The target is a DUF397 domain-containing protein from Pseudonocardiaceae: MQKYDPITSAARFPEQSWLKATASDANGTGCVTVNMALKSQGIIGLRDSKQPEVGAFVFDLDEWAGFLHGAKNGEFDL

The starting design is an 85-residue helical minibinder: MSERERRRKIREAIRLLEDAIRRAEAASSRREQRRIIKEALRRARRMVVGISPAIGIIYKMMILSKRGGLRFLNQALGILERMLQ

Computed backbone of the complex, before any changes:
């Protein structure tokens, strides 16, 4: 299996397009950010804004939709 | 948490994921493969809690995805390896 390169993957996304999730706050409690700029290419980027140097995950639209569905239905609630 | 302890937990999570990749690649069925992947991500998430919140998110994507497979382990491994550099 070819190793995943999170740095090359992150570089595909425009740096100005990383968005904080609505549950994040500005005071630096963990900040997961999402990049929607390549949605037309079928991919969504996700990274830790406090560690951009480690790169990003890349998900397809079906994976992302499944995650959003679960979050909206409370599956990640405490 | 000290930097030494943080790195130790990351290295342990990496070894866990590497072992899971080998076991998942050798799995005799897709059901067994998915079981191995989900368990490995769950354990890695617990190992790196407070260190990498993104691992928790990829775990949740794995449990929600019908097609979740080795690519999730591979991505988690790539991120953790970069965190040691």
């Amino acid at each position: 299996m070819q190793k995943y390169d999170p740095i090359t993957s992150a570089a595909r996304f425009p740096e100005q397009s990383w968005l904080k999730a609505t549950a994040s706050d500005a005071n630096g409690t963990g900040c997961v950010t999402v990049n929607m700029a390549l949605k037309s290419q079928g991919i969504i980027g996700l990274r830790d804004s406090k560690q951009p140097e480690v790169g990003a995950f890349v998900f397809d639209l079906d994976e992302w939709a499944g995650f959003l569905h679960g979050a909206k239905n409370g599956e990640f609630d405490l | 948490m000290s930097e030494r302890e943080r790195r130790r937990k990351i290295r342990e999570a990496i070894r866990l994921l590497e072992d899971a990749i080998r076991r998942a690649e050798a799995a005799s069925s897709r059901r067994e493969q998915r079981r191995i992947i989900k368990e490995a991500l769950r354990r890695a998430r617990r190992m790196v809690v407070g260190i990498s919140p993104a691992i928790g998110i990829i775990y949740k994507m794995m449990i929600l995805s019908k097609r979740g497979g080795l690519r999730f382990l591979n991505q988690a491994l790539g991120i953790l390896e970069r965190m040691l550099q």

Everything said here about structure and binding comes from computational prediction, not measurement.

The binder sits mainly on its third and fourth helices. Helix 3 covers the target's Val32, Leu46, Phe57, Phe59, Trp64, Phe67 and Phe76. Helix 4 runs along the target's strand from Phe57 to Phe59 and reaches Tyr4, Pro6 and Val54. Each trial edits the parent, the best design so far, which is replaced only by a variant predicted to be better.

Where does Arg67→Asn/Ile79→Leu/Met83→Arg land relative to the parent? The binder's loop residue Arg67 pairs with target Asp60 and Asp62, while in helix 4 Ile79 contacts target Pro6, Val54, Ala56 and Phe57, and Met83 touches Val54. It is predicted to land far below, with no reliable pose. Lost salt bridges and a charge beside a hydrophobic patch could both contribute.

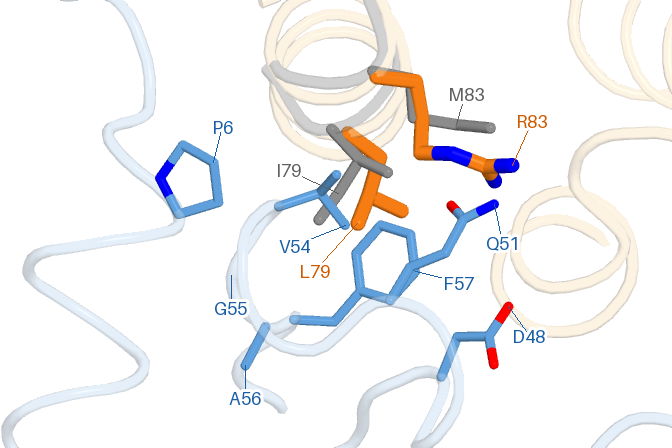
Ile79→Leu/Met83→Arg, overlaid on the parent's pose near target Pro6, Val54 and Phe57, with old side chains gray, new ones orange and target residues blue. Dashes in these pictures mark polar contacts in a single prediction; only those that persist from model to model count as bonds in the text.

Is Arg6→Leu/Ile21→Leu a stronger binder? In helix 1, Arg6 grazes target Gln51 and Ile21 rests on target Met1. No, it is predicted to bind about as well. Leu6 makes no lasting contact and Leu21 only brushes Met1, so these peripheral contacts seem dispensable.

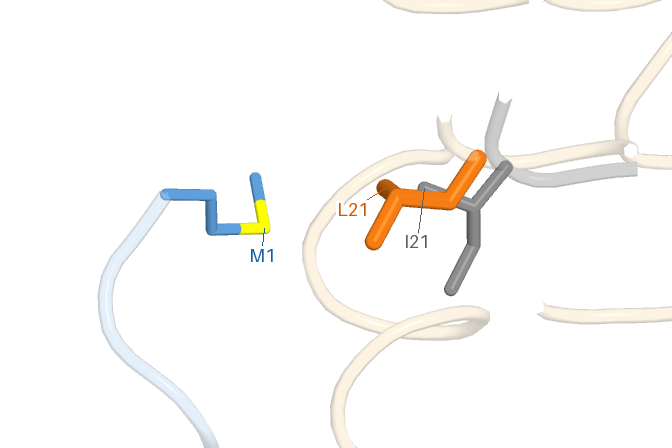
Ile21→Leu beside target Met1.

Is binding preserved with Leu64→Ile/Gly78→Ala? Leu64 in helix 3 lies against target Gly66, Phe67, Gly70 and Phe76, and Gly78 in helix 4 skims target Tyr4 and Pro6. Predicted binding is preserved and improved, and this becomes the parent. Ile64 keeps Gly66 and Phe76, and Ala78 settles against Tyr4 and Pro6, although the binder's Asn74 loses several contacts. Alanine may fill a gap and steady the helix, but neither edit is tested alone.

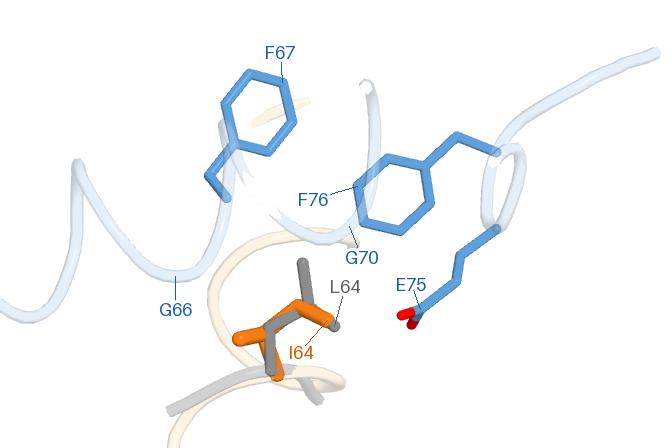
Leu64→Ile among target Gly66, Phe67, Gly70 and Phe76.

Where does Arg6→Val/Phe72→Leu/Ala76→Leu land? Arg6 grazes target Gln51, while in helix 4 Phe72 contacts target Phe59 and Glu63 and Ala76 hardly reaches target Phe57. It is predicted to land above the parent and replaces it. Val6 stays off the target, Leu72 keeps both partners, and Leu76 now presses on Phe57, plausibly burying more of that ring. The binder's Ser52 also gains a hydrogen bond to target Asp48.

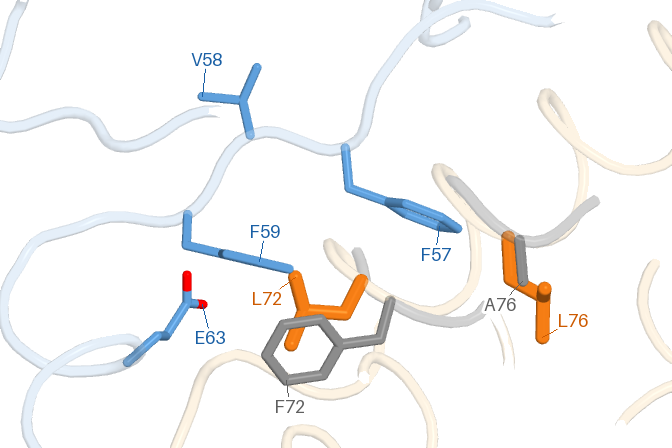
Phe72→Leu/Ala76→Leu by target Phe57, Phe59 and Glu63.

Is Leu72→Phe/Leu76→Ala a stronger binder? These leucines cover target Phe59, Glu63 and Phe57. No, it is predicted to be far weaker. Phe72 keeps its partners, but Ala76 falls short of Phe57 and the Ser52 hydrogen bond disappears. Since Val6 remains, the leucine pair evidently accounts for the previous gain.

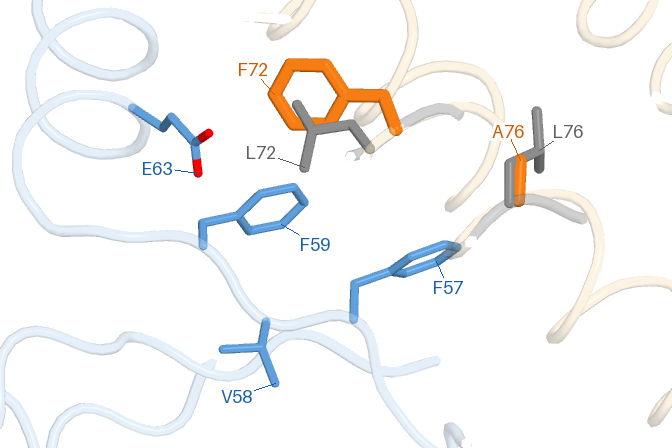
Leu72→Phe/Leu76→Ala by target Phe57, Phe59 and Glu63.

Is binding preserved with Ala54→Ser/Met61→Phe/Ile79→Met? In helix 3, Ala54 touches target Asp48 and Met61 nestles among target Phe59, Trp64 and Phe67, while Ile79 spans target Pro6 and Val54 through Phe57. No, predicted binding falls sharply. Ser54 keeps Asp48, Met79 loses Gly55, and Phe61 trades Trp64 for Glu63 and Phe76. Three other helix 3 residues each lose a contact, suggesting that the rigid ring displaces the helix.

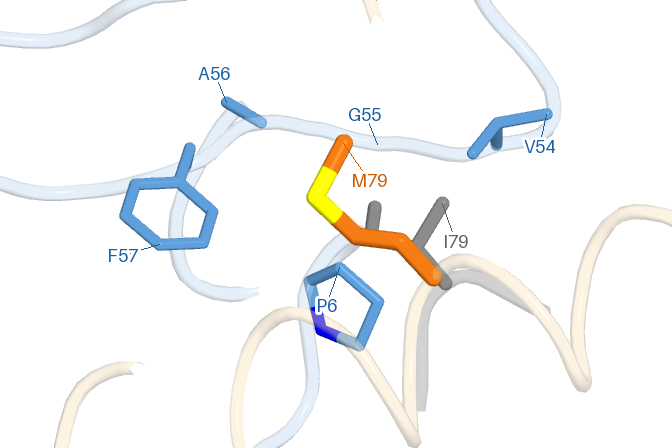
Ile79→Met against target Pro6, Val54, Ala56 and Phe57.

Where does Leu76→Trp/Ile79→Lys land? Both original side chains lie on target Phe57, with Ile79 also covering the neighboring loop. The prediction puts it far below the parent, without a dependable pose. Tryptophan may be too large here, and lysine would bring a charge into a nonpolar patch.

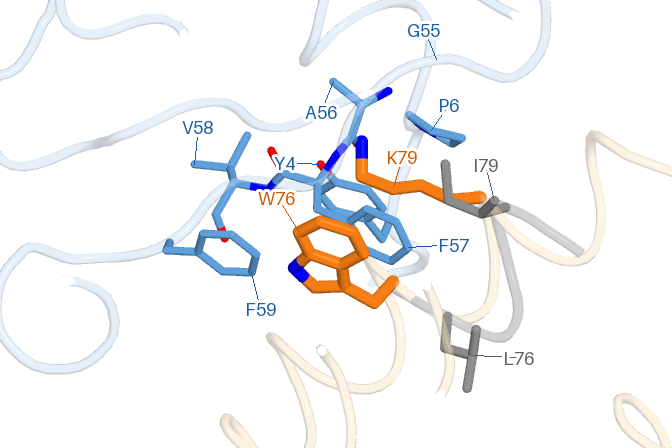
Leu76→Trp/Ile79→Lys, overlaid on the parent's pose near target Pro6, Ala56 and Phe57.

Is Arg67→Asn/Ala78→Ile a stronger binder? Arg67 forms a salt bridge with target Asp62, and Ala78 meets target Tyr4 and Pro6. No, it is expected to be much weaker. Asn67 loses hold of the target. Ile78 keeps its partners, but the binder's Ile79 loses target Gly55 and Ala56, perhaps because the extra bulk lifts the helix.

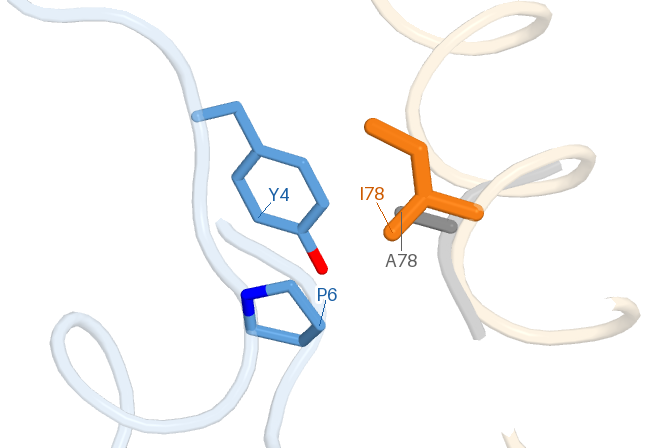
Ala78→Ile against target Tyr4 and Pro6.

Is binding preserved with Ser28→Glu/Leu72→Phe/Leu76→Ala? Ser28 sits in a loop clear of the target, and the leucines cover target Phe57, Phe59 and Glu63. No, modelled binding is greatly reduced. Glu28 makes no stable contact, and the Phe57 packing and Ser52 hydrogen bond fade again, reinforcing the case for the leucine pair.

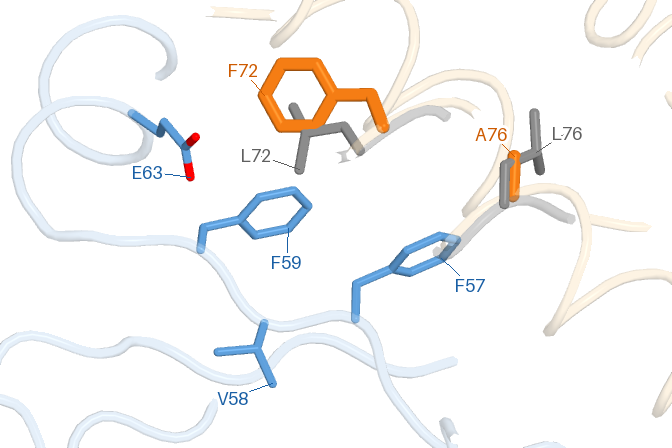
Leu72→Phe/Leu76→Ala near target Phe57, Val58, Phe59 and Glu63.

Where does Lys60→Arg/Leu72→Asp/Arg82→Phe land? Lys60 in helix 3 lies along target Phe67 and Phe76, and Leu72 meets target Phe59 and Glu63. Arg82 in helix 4 covers target Pro6, Ile7 and Val54 and hydrogen-bonds to the Glu53 backbone. It is predicted to land far below, with no trustworthy pose. Aspartate would suit neither an aromatic ring nor a glutamate, and phenylalanine cannot supply arginine's hydrogen bond.

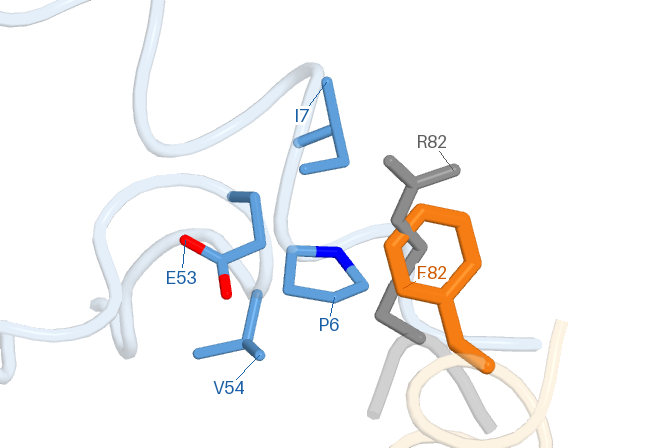
Arg82→Phe near target Pro6, Ile7, Glu53 and Val54.

Is Ile64→Val/Leu70→Phe/Leu76→Lys a stronger binder? Ile64 contacts target Gly66, Phe67 and Phe76, Leu70 in helix 4 has no regular partner, and Leu76 covers target Phe57. No, it is predicted to be far weaker, and its placement is uncertain. Burying lysine against Phe57 is a plausible cause, though the other edits may contribute.

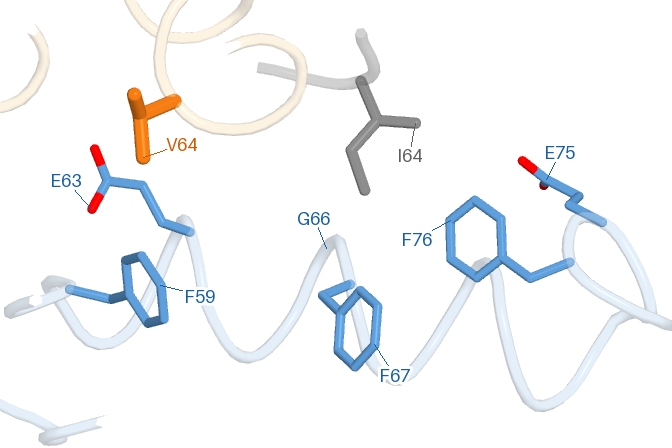
Ile64→Val, overlaid on the parent's pose near target Gly66, Phe67 and Phe76.

Is binding preserved with Ile58→Met/Ile64→Arg/Ile79→Thr? Ile58 in helix 3 covers target Phe57 and Phe59, Ile64 touches Gly66, Phe67 and Phe76, and Ile79 spans Pro6 and Val54 through Phe57. No, predicted binding is reduced. Met58 keeps both rings. Arg64 leaves its two for a salt bridge to target Glu75 and a hydrogen bond to the Gly66 backbone, while Thr79 retains only Val54 and Phe57. The polar gains apparently do not repay the lost packing.

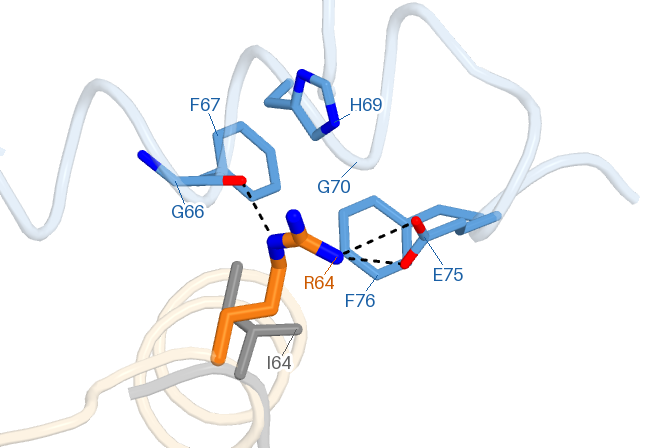
Ile64→Arg near target Gly66, Gly70 and Glu75.

Where does Arg71→Trp/Ala78→Leu land? Arg71 in helix 4 hydrogen-bonds to the target's Val58 backbone and pairs with Glu63, and Ala78 meets target Tyr4 and Pro6. It is computed to land far below, with no convincing pose. Tryptophan cannot replace the salt bridge, and leucine may crowd a tight spot.

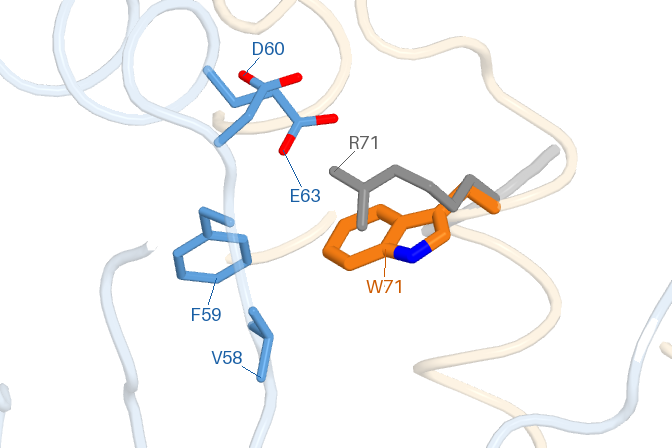
Arg71→Trp, overlaid on the parent's pose near target Val58 and Glu63.

Is Arg71→Phe/Leu72→Ala/Arg82→Leu a stronger binder? The arginines bond to target Val58, Glu63 and Glu53, and Leu72 covers target Phe59. No, it is predicted to be much weaker, and no clear pose emerges. Removing polar anchors at both ends of helix 4 while thinning its packing probably costs too much.

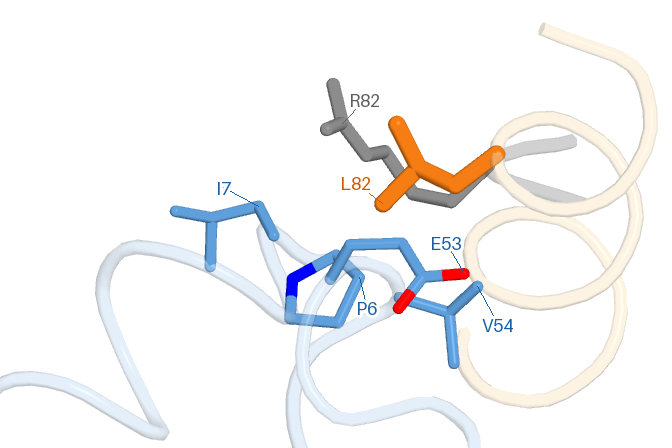
Arg82→Leu near target Pro6, Ile7, Glu53 and Val54.

Is binding preserved with Ile51→Pro/Met61→Phe/Asn74→Glu? Ile51 in helix 2 brushes target Thr29 and Gln51, Met61 sits among target Phe59, Trp64 and Phe67, and Asn74 in helix 4 grazes target Tyr4. No, predicted binding drops steeply. Pro51's backbone hydrogen-bonds to Gln51, and Glu74 stays marginal. Phe61 again loses Trp64 and the same helix 3 contacts vanish, which points toward a poorly fitting ring.

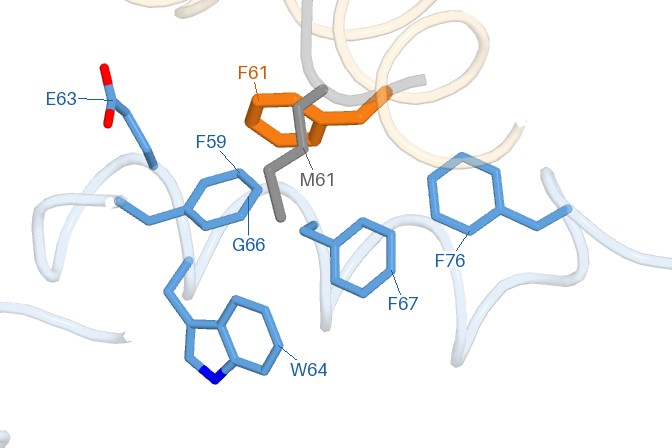
Met61→Phe among target Phe59, Trp64, Phe67 and Phe76.

Where does Asp19→Glu/Lys60→Arg/Ile79→Phe land? Asp19 in helix 1 is clear of the target, Lys60 lies along target Phe67 and Phe76, and Ile79 spans target Pro6 and Val54 through Phe57. It is predicted to land below the parent. Glu19 stays clear and Arg60 keeps both rings, but Phe79 loses Pro6, Gly55 and Ala56. A flat ring seems to fit this patch less well than isoleucine.

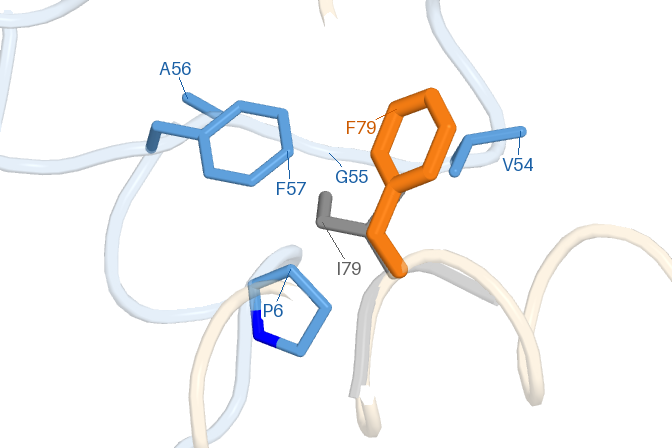
Ile79→Phe near target Pro6, Val54 and Phe57.

Is Val48→Ile/Gly56→Ala/Ala78→Gly a stronger binder? Val48 in helix 2 and Gly56 in helix 3 have no consistent target partner, and Ala78 meets target Tyr4 and Pro6. No, predicted binding is about the same, so the parent stays. Ile48 and Ala56 remain off the target, and Gly78 only skims its partners. Alanine seems optional here, though new binder contacts with target Met1 and Gln2 may offset this and other losses.

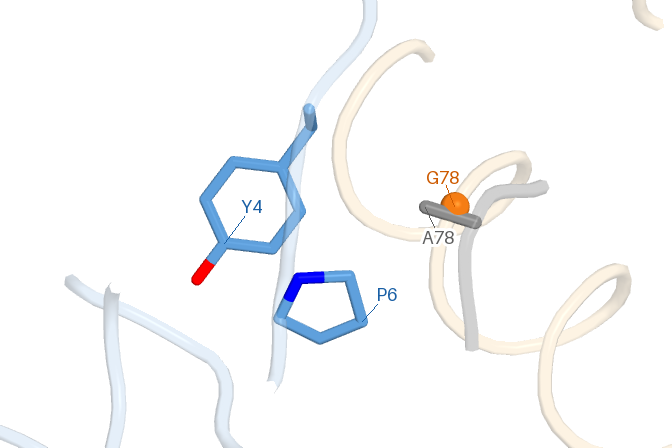
Ala78→Gly beside target Tyr4 and Pro6.

Is binding preserved with Arg71→Thr/Arg82→Leu? Arg71 bonds to target Val58 and Glu63, and Arg82 covers target Pro6, Ile7 and Val54 while bonding to Glu53. No, it is predicted to be greatly reduced. Thr71 loses contact, and Leu82 keeps the packing without the hydrogen bond. The polar bonds of one or both arginines therefore appear important.

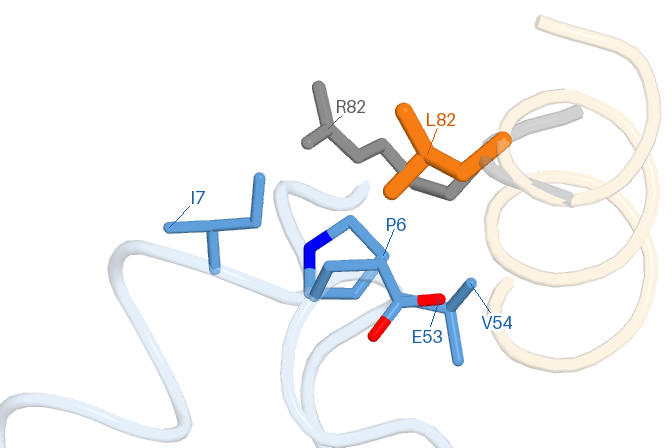
Arg82→Leu against target Pro6, Ile7 and Val54.

The best design carries Arg6→Val/Leu64→Ile/Phe72→Leu/Ala76→Leu/Gly78→Ala and is predicted to be far better than the start, with a confidently modelled interface.

Its sequence is: MSEREVRRKIREAIRLLEDAIRRAEAASSRREQRRIIKEALRRARRMVVGISPAIGIIYKMMIISKRGGLRLLNQLLAILERMLQ

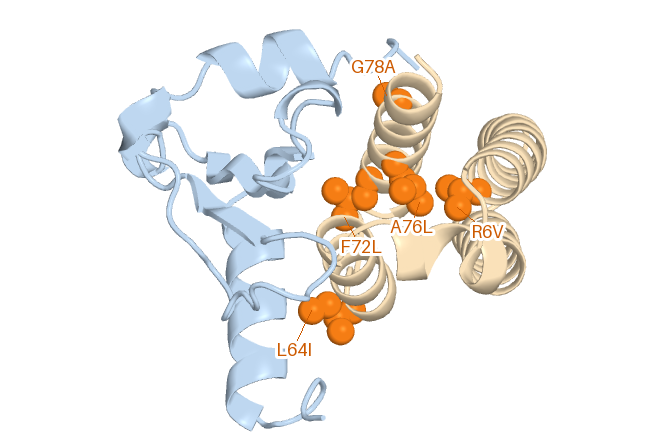
The final complex, with the target pale blue, the binder pale orange and side chains that differ from the start as orange spheres.

For this target, the predictions favor aliphatic side chains over its aromatic surface. The binder's Leu72 and Leu76, on target Phe59 and Phe57, have the clearest support as a pair. The favored arrangement also has flexible Met61 reaching target Trp64, Ile64 against target Phe67 and Phe76, and Ile79 across the patch around target Pro6 and Val54, with Ile57 and Ile58 completing the packing. Binder position 78 appears to suit a small residue, alanine or glycine.

Around that core, the predictions favor keeping Arg67 for target Asp62, Arg71 for Glu63 and the Val58 backbone, and Arg82 for the Glu53 backbone. They disfavor removing those arginines, placing charges at binder positions 64, 72, 76 or 79, and fitting large rings at 61, 76 or 79. These edits were all tried in combination, so each individual preference remains an inference.